Engineer: The target is DNA mismatch repair protein MutT from Bacillales: MEEWRGAAGVCINEKSELLMVLQGAPDERRTWSVPSGGKELNETFEDCCMREIEEETGYKTEIIKKMKVKKRKYEEYNISAEVHYFLVKIIGGTRSIQDPDQLIHGIAWKNVQEIKELELSFPEDREFLIECIMK

The starting nanobody, numbered sequentially along its chain, is: QVQLVESGGGLVQPGGSLRLSCVDSRSSNQLQAWNWYRQAPGKERELVAALVYERTTKYADSVKGRFTISRDNAKNTVYLQMRDLKPEDTAVYYCNLIDLLGDRRGPWGQGTQVTVSS

Structure prediction before any mutation:
């Protein structure tokens, strides 16, 4: 079974808001997620996480701790996906979208009430993300 | 509003070749499946070929060894190279993208007609 590996960043500010990006094709419903993407061959999951956040938001970050590992199987395609979630903190950079994939169309800080109602790219993450904020 | 645009279909004799193209404005290093489907009159739409991410391919048994799926990321274009075409390959061919992590299928286009007859 082929394996796809990626990382996602959970960044929460002092107002208990989660850093999120708006993604999708221009002609489709756009949905919100935490910054995330696929791991390159010669980087760690932590490096992937920090790189994807910078590409999608312009913020430089440092890893605080690993939060969870999400695994999914796509039997039709004989592929498994493994996504590592990290708690991160912003240490620099300026807000900017430099997404080479042209899928990111917005950056925002979202509170728990907004996250309850948002259309998420990964709806299965909703409870986890709310729990991260509420801690 | 941007749609997937299939092209390259046409009328060809048995044994001939065609290359279908599918252009999407999206570019991604995420886990996506690019699919070619076909639908013959009176039949359900069936998966013909898939390219998952950049390297994993899947083919229907009826086209293995004759069809090849590929992608040019710089042009955001997925190709279906069809060789040794047979009358039973006659159908409307559709390109479709699925975002596997988000469980999202993109919209269907109008398709491109392939007709194989003498």
């Amino acid at each position: 079974m082929e394996e796809w590996r990626g990382a996602a960043g959970v960044c929460i500010n002092e107002k208990s808001e989660l850093l999120m990006v708006l993604q999708g094709a221009p002609d489709e419903r756009r949905t919100w997620s935490v910054p995330s993407g696929g791991k390159e061959l010669n980087e760690t999951f932590e490096d992937c996480c920090m790189r994807e956040i910078e590409e999608e938001t312009g913020y430089k970050t440092e890893i605080i701790k690993k939060m969870k590992v999400k695994k999914r199987k796509y039997e039709e395609y004989n592929i498994s996906a493994e996504v590592h979630y990290f708690l991160v903190k912003i240490i620099g950079g300026t807000r900017s979208i430099q997404d080479p994939d042209q899928l990111i169309h917005g950056i925002a800080w979202k509170n728990v009430q907004e996250i309850k109602e948002l259309e998420l790219s990964f709806p299965e993450d909703r409870e986890f993300l709310i729990e991260c904020i509420m801690k | 509003q941007v749609q997937l645009v299939e092209s390259g279909g046409g009328l060809v004799q048995p044994g001939g070749s065609l290359r279908l193209s599918c252009v999407d404005s999206r570019s991604s290093n995420q886990l996506q499946a690019w699919n070619w489907y076909r639908q013959a009159p009176g039949k359900e739409r069936e998966l013909v070929a898939a390219l998952v991410y950049e390297r994993t391919t899947k083919y229907a048994d009826s086209v293995k060894g004759r069809f090849t799926i590929s992608r040019d990321n710089a042009k955001n274009t997925v190709y279906l190279q069809m060789r040794d075409l047979k009358p039973e390959d006659t159908a409307v061919y559709y390109c479709n993208l699925i975002d596997l992590l988000g469980d999202r299928r993109g919209p269907w286009g109008q398709g491109t007609q392939v007709t194989v007859s003498s």

Analyst: All structures and outcomes here are predictions from models, with no experimental test behind them.

Engineer: The first trial is N29->V + L100->F + G102->Q + R104->L. What do those binder residues touch, and what happens?

Analyst: The starting nanobody has no reliable placement, so its contacts are unknown. The combination is computed to be unfavorable. The variant cannot be placed either, leaving no structural explanation.

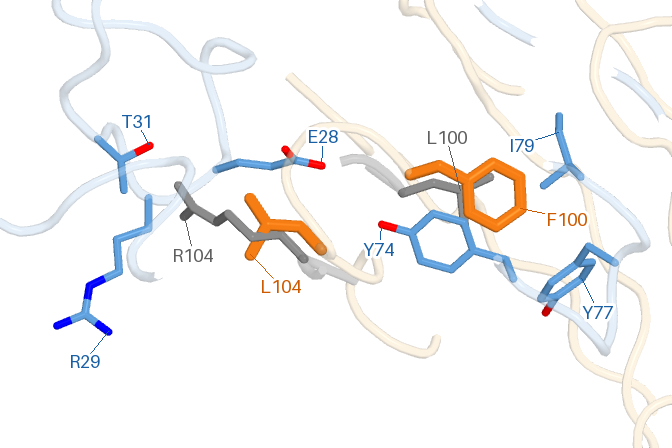
L100->F and R104->L near target E28, T31, Y74 and Y77, with old side chains gray, new ones orange and target residues blue. Each close-up shows one of several predicted models, with close polar atoms joined by dashes; the text goes by what most predictions agree on, which may be fewer bonds.

Engineer: What about E54->L + G102->R, in CDR2 and CDR3, again without known contacts?

Analyst: This pair is predicted to bind far more tightly and becomes the parent sequence. L54 makes a backbone hydrogen bond to target E2, while R102 hydrogen-bonds to target Q23 and rests against F122. Removing a negative charge near E2 may help, as may arginine's reach, but neither mutation is isolated.

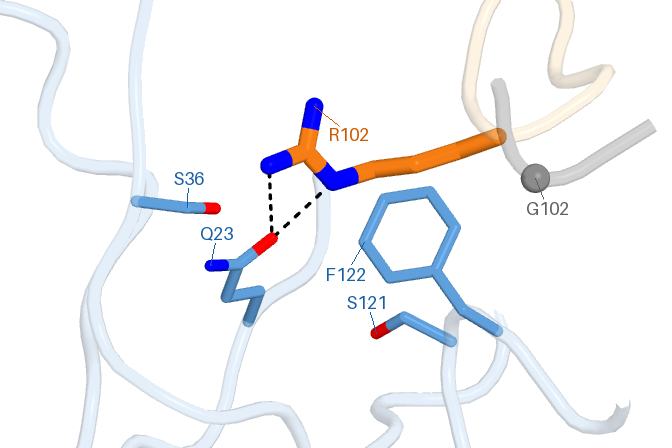
G102->R with target Q23, S36, S121 and F122.

Engineer: Next is L31->Q + Y53->T + L54->A + L100->D. On the target, L31 contacts W4, Y74 and I79, Y53 contacts E2 and W4, and L54 bonds to E2. L100 lies against Y74 and Y77, with a backbone hydrogen bond to Y74.

Analyst: The set is predicted to be severely damaging, and no dependable pose remains. Smaller or more polar side chains probably cover this aromatic surface poorly.

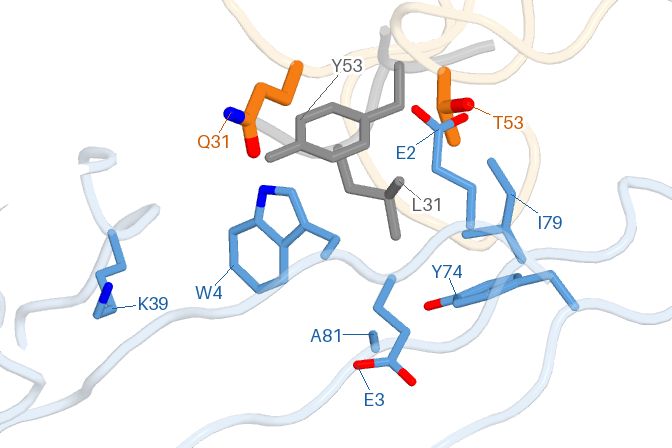
L31->Q and Y53->T, overlaid on the parent's pose, near target E2, W4, Y74 and I79.

Engineer: And Q30->R + Y53->W + L101->I + R102->T? Q30 grazes target W4 and D101, and L101 meets target W4 and F122. Y53 and R102 sit as described.

Analyst: Predicted binding is much weaker, with no trustworthy placement. Threonine is probably too short to replace R102 at target Q23, though any of the mutations could be responsible.

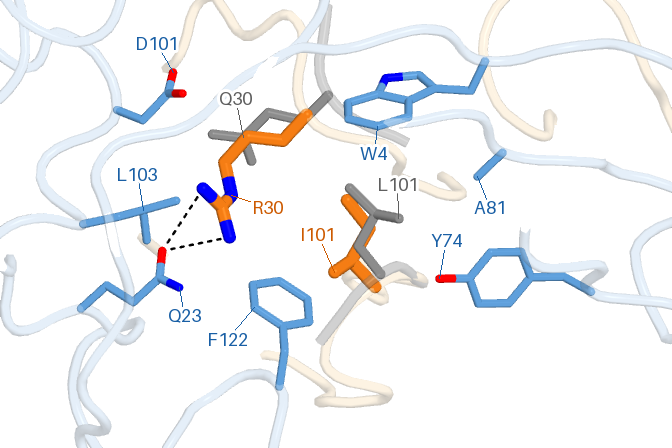
L101->I and Q30->R near target W4, Q23, D101 and F122.

Engineer: How does Y53->L + L100->D fare? Y53 covers target E2 and W4, and L100 covers target Y74 and Y77.

Analyst: It is computed to be strongly unfavorable, and the pose becomes uncertain. Burying aspartate against tyrosine rings is a plausible cost, but both trials containing it also replace Y53.

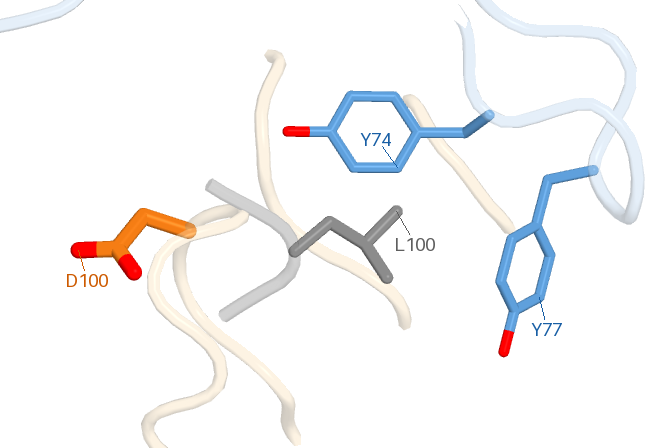
L100->D, overlaid on the parent's pose, beside target Y74 and Y77.

Engineer: Take L54->N + L101->W. L54 has its backbone bond to target E2, and L101 touches target W4 and F122.

Analyst: This variant is predicted to bind more weakly. W101 keeps those neighbors, adds target K70, R72, A81 and V83, and makes a backbone hydrogen bond to R72. However, N54 has no lasting contact, and binder R55 and T56 lose their hydrogen bonds to E2. The extra packing apparently fails to compensate.

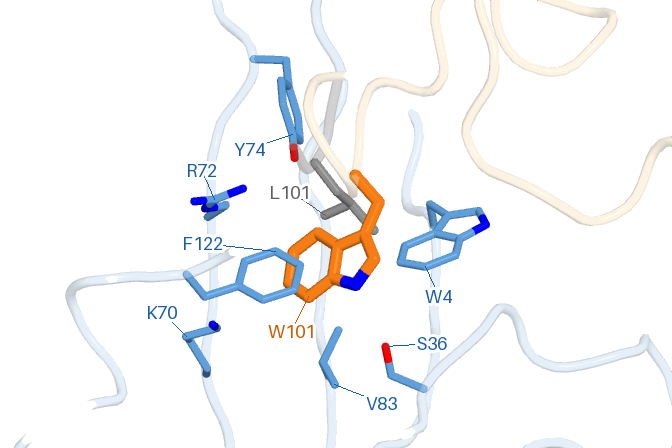
L101->W among target W4, K70, R72, V83 and F122.

Engineer: In CDR1, consider R26->Y + S28->D + N29->D + L31->F. R26 skims target D101, S28 has no stable partner, N29 hydrogen-bonds with target W4 and G38, and L31 contacts target W4, Y74 and I79.

Analyst: The predicted damage is large, and the nanobody no longer docks convincingly. Added negative charge may suit this acidic region badly, or phenylalanine may crowd the leucine's site.

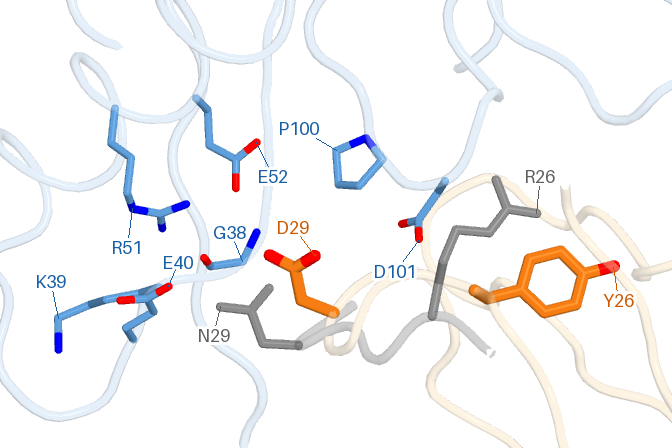
N29->D and R26->Y, overlaid on the parent's pose, near target G38, E40, E52 and D101.

Engineer: What of S28->P + L31->I + Y53->F + T56->L? S28, L31 and Y53 start as before, while T56 hydrogen-bonds to target E2 and touches I79.

Analyst: These are computed to be highly unfavorable together, leaving no reliable pose. Leucine lacks T56's hydroxyl, proline could distort CDR1, and isoleucine changes the shape at position 31. Their effects cannot be separated.

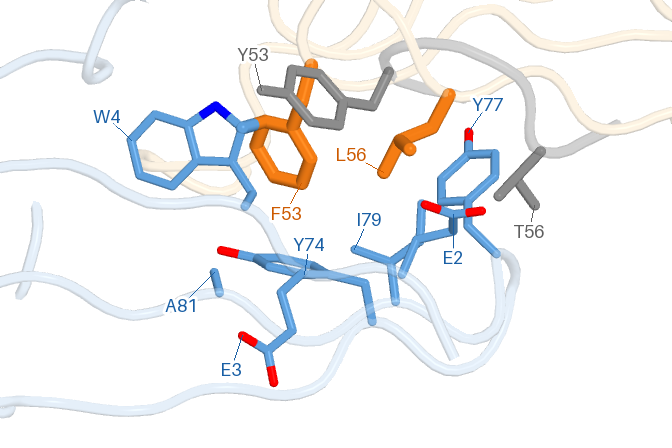
Y53->F and T56->L near target E2, W4 and I79.

Engineer: Now A33->V alone, at a CDR1 position without a persistent target contact?

Analyst: It is predicted to be advantageous and joins the parent sequence. V33 reaches target Y77, and binder Y53 gains contact with target I79. The larger nonpolar side chain likely fills a gap beside the tyrosine ring.

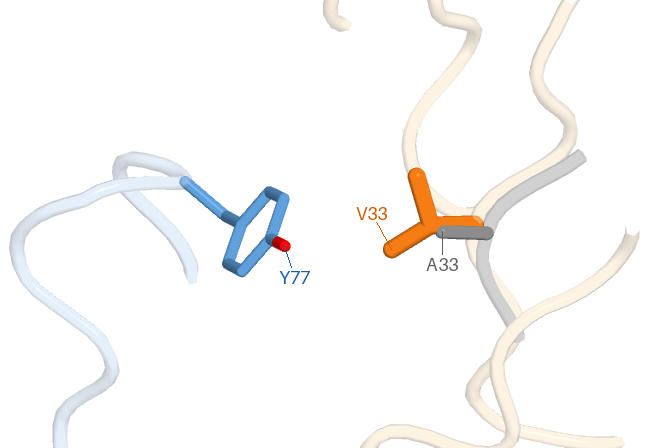
A33->V beside target Y77.

Engineer: Then comes V33->S + R55->G. V33 touches target Y77, and R55 lies against target E2 with a salt bridge and a backbone hydrogen bond.

Analyst: The pair is predicted to bind far more weakly. Neither new residue holds a contact. Binder L54 and T56 lose backbone bonds to E2, and V52 leaves target I79. Binder Y53 bonds to target E3 and K58 pairs with target E76, but glycine may loosen CDR2 too much.

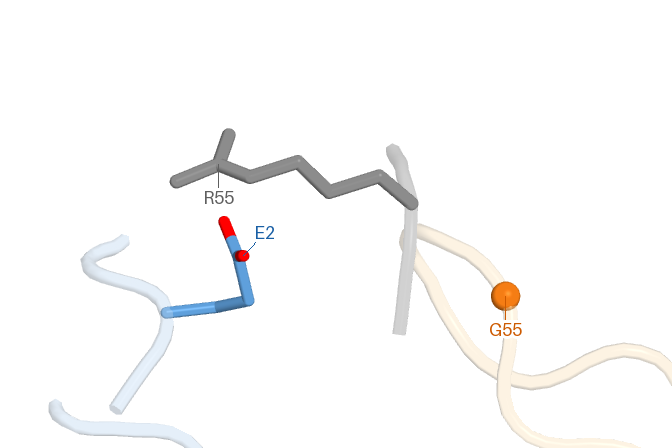
R55->G beside target E2.

Engineer: How about R26->D + N29->R + L101->F + R104->D? R26, N29 and L101 have their earlier partners. R104 forms a salt bridge with target E28 and hydrogen bonds with target R29 and T31.

Analyst: The result is computed to be unfavorable. D26 puts a like charge near target D101, D104 trades the salt bridge for contact with target A25, and binder R29 only brushes the surface. F101 adds target S36 and V83, while binder R102 leaves F122. The charge reversals are plausible causes.

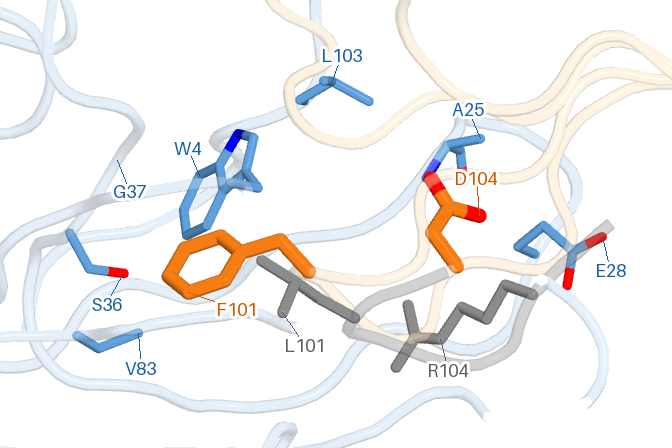
L101->F and R104->D near target W4, A25, E28 and V83.

Engineer: What does I98->E do, given that I98 only just reaches target Y77?

Analyst: It is predicted to be tolerated, with little change, so the parent sequence stays. E98 hydrogen-bonds to Y77, and binder K58 forms a salt bridge with target E76. The cost of stripping water from glutamate may cancel those gains.

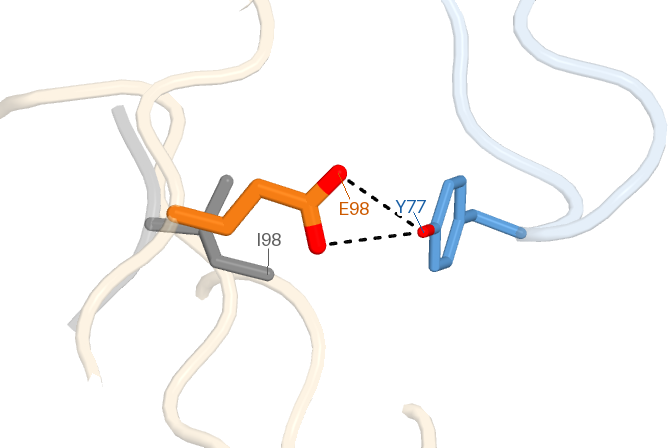
I98->E beside target Y77.

Engineer: And V52->T, where the valine sits against target Y77 and I79?

Analyst: Weaker binding is predicted. T52 retains I79 but loses Y77. Binder Y53 comes away from target E2 and I79, and L54 loses its backbone bond to E2, although some contacts form elsewhere. With this set of neighbors, a hydroxyl seems a poor substitute for valine's methyl.

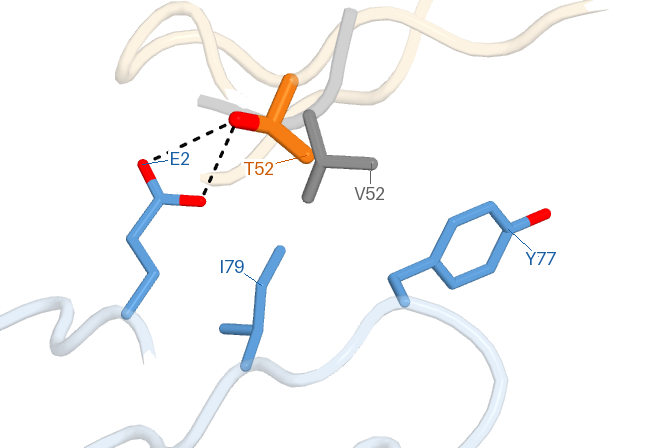
V52->T with target E2, Y77 and I79.

Engineer: Consider Q30->G + Q32->L + Y53->N + I98->E. Q30 brushes target W4, D101 and L103, and Q32 has no regular partner. Y53 covers target E2, W4 and I79, and I98 grazes target Y77.

Analyst: The combination is computed to be favorable and becomes the parent sequence. G30 makes a backbone hydrogen bond to W4, L32 stays clear of the target, N53 keeps I79, and E98 both bonds to and rests against Y77. Binder D103 pairs with target R72, while CDR2 loses its backbone bonds to E2. Glycine may let CDR1 approach W4, but no single mutation can be credited. Evidently, neither Y53 nor those CDR2 bonds are indispensable.

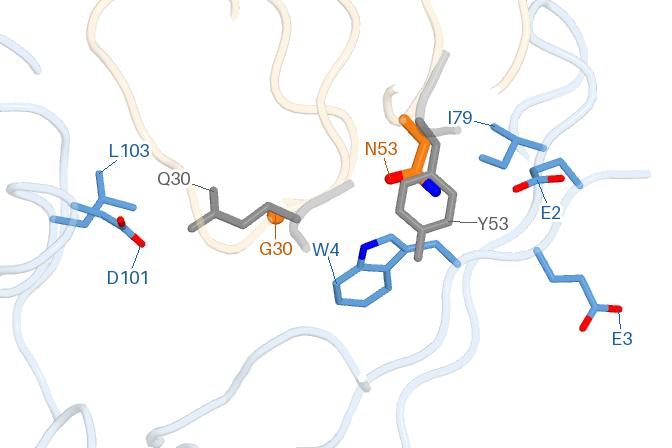
Y53->N and Q30->G near target E2, W4, I79 and D101.

Engineer: What about V33->S + V52->T + T56->Q + R105->Q? Both valines touch target Y77, with V52 also on I79. T56 skims target E2, and R105 has no settled contact.

Analyst: Predicted binding is about unchanged, and the parent sequence is kept. S33 hydrogen-bonds to Y77, T52 holds both partners, and Q56 spreads across E2, Y77 and I79. Q105 remains unengaged, and binder R55 loses its salt bridge. Gains may balance losses, which suggests that the earlier setbacks with V33->S and V52->T depend on context.

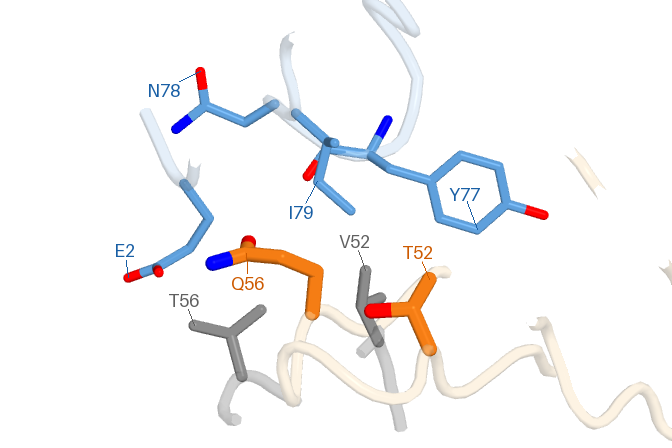
V52->T and T56->Q near target E2, Y77 and I79.

Engineer: How does G106->T fare? That CDR3 glycine has no consistent target contact.

Analyst: It is predicted to bind more tightly and is carried forward. T106 has no lasting contact either, but binder V2 now meets target D27. Threonine might stiffen the loop's base, though the contacts don't establish why it helps.

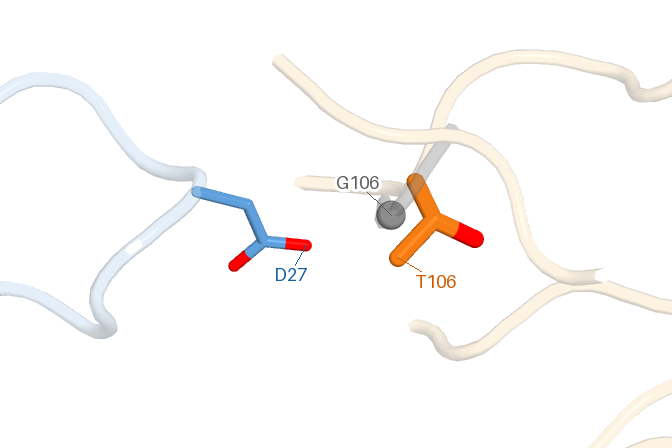
G106->T with target D27.

Engineer: And S28->Q, where the serine also lacks a steady partner?

Analyst: The mutation is computed to be neutral and is not retained. Q28 only brushes target D101 and L103, probably too lightly to matter.

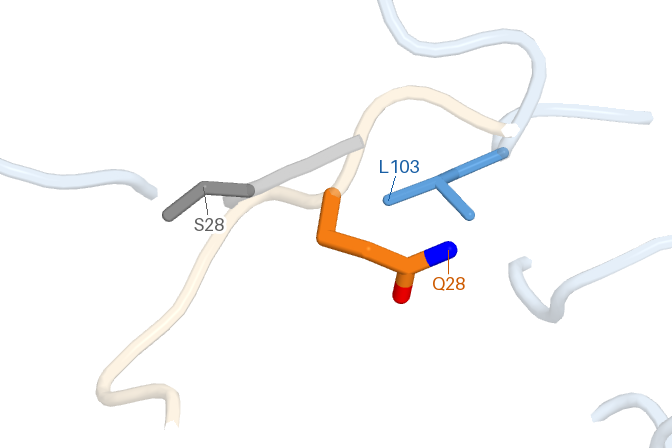
S28->Q near target L103.

Engineer: Take N35->L + N53->M + T56->H + R104->S. N35 hydrogen-bonds to target Y77, N53 touches target I79, and T56 skims target E2. R104 bonds to target E28 and T31.

Analyst: This is predicted to be very damaging. M53 adds target E2 and W4, and H56 hydrogen-bonds to E2. But L35 and S104 lose their polar bonds, binder G30 loses its bond to W4, and binder A50 leaves Y77. Those losses likely outweigh the added packing.

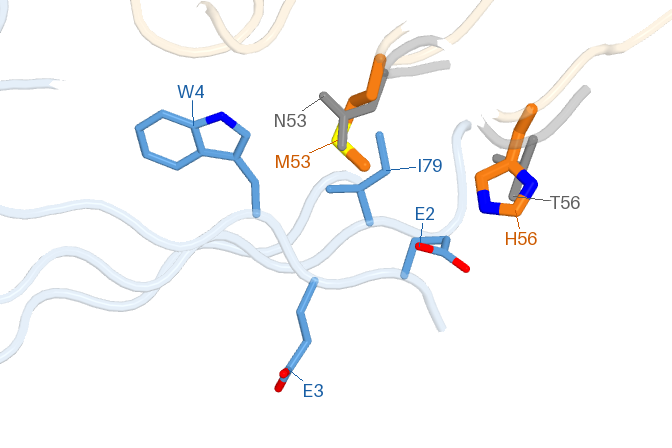
N53->M and T56->H near target E2, W4 and I79.

Engineer: Which design comes out best overall?

Analyst: It carries Q30->G + Q32->L + A33->V + Y53->N + E54->L + I98->E + G102->R + G106->T. It is predicted to bind far more tightly than the start, with a confidently modelled interface.

Its sequence is: QVQLVESGGGLVQPGGSLRLSCVDSRSSNGLLVWNWYRQAPGKERELVAALVNLRTTKYADSVKGRFTISRDNAKNTVYLQMRDLKPEDTAVYYCNLEDLLRDRRTPWGQGTQVTVSS

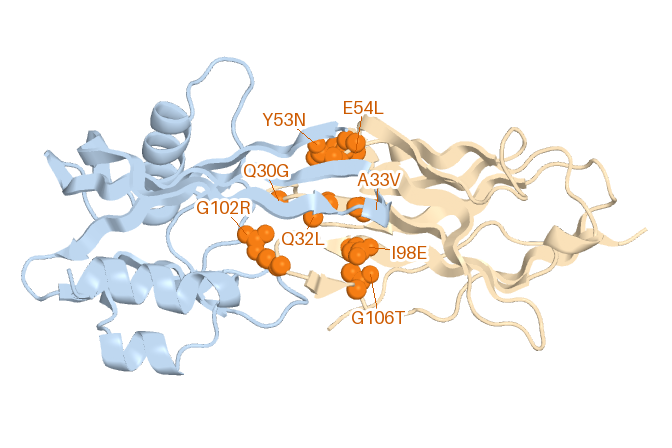
The final complex, with the target pale blue, the binder pale orange and side chains differing from the start as orange spheres.

Engineer: What does this target want from a binder?

Analyst: The predictions favor nonpolar cover over the target's W4, Y74, Y77 and I79, supplied by binder L31, V33, V52, L100 and L101. Target Y77 also takes hydrogen bonds from binder N35 and E98, while binder G30 and L100 make backbone bonds to target W4 and Y74.

Around that patch, they favor arginines: binder R26 and R104 at target E28, R55 at target E2, and R102 at target Q23 and F122. Threonine at binder position 106 appears to help indirectly.

The predictions disfavor variants with aspartate at binder positions 26, 29, 100 or 104, short replacements for R55, R102 or R104, or extra bulk accompanied by lost polar bonds. Most of those warnings come from combined mutations, so individual blame remains uncertain.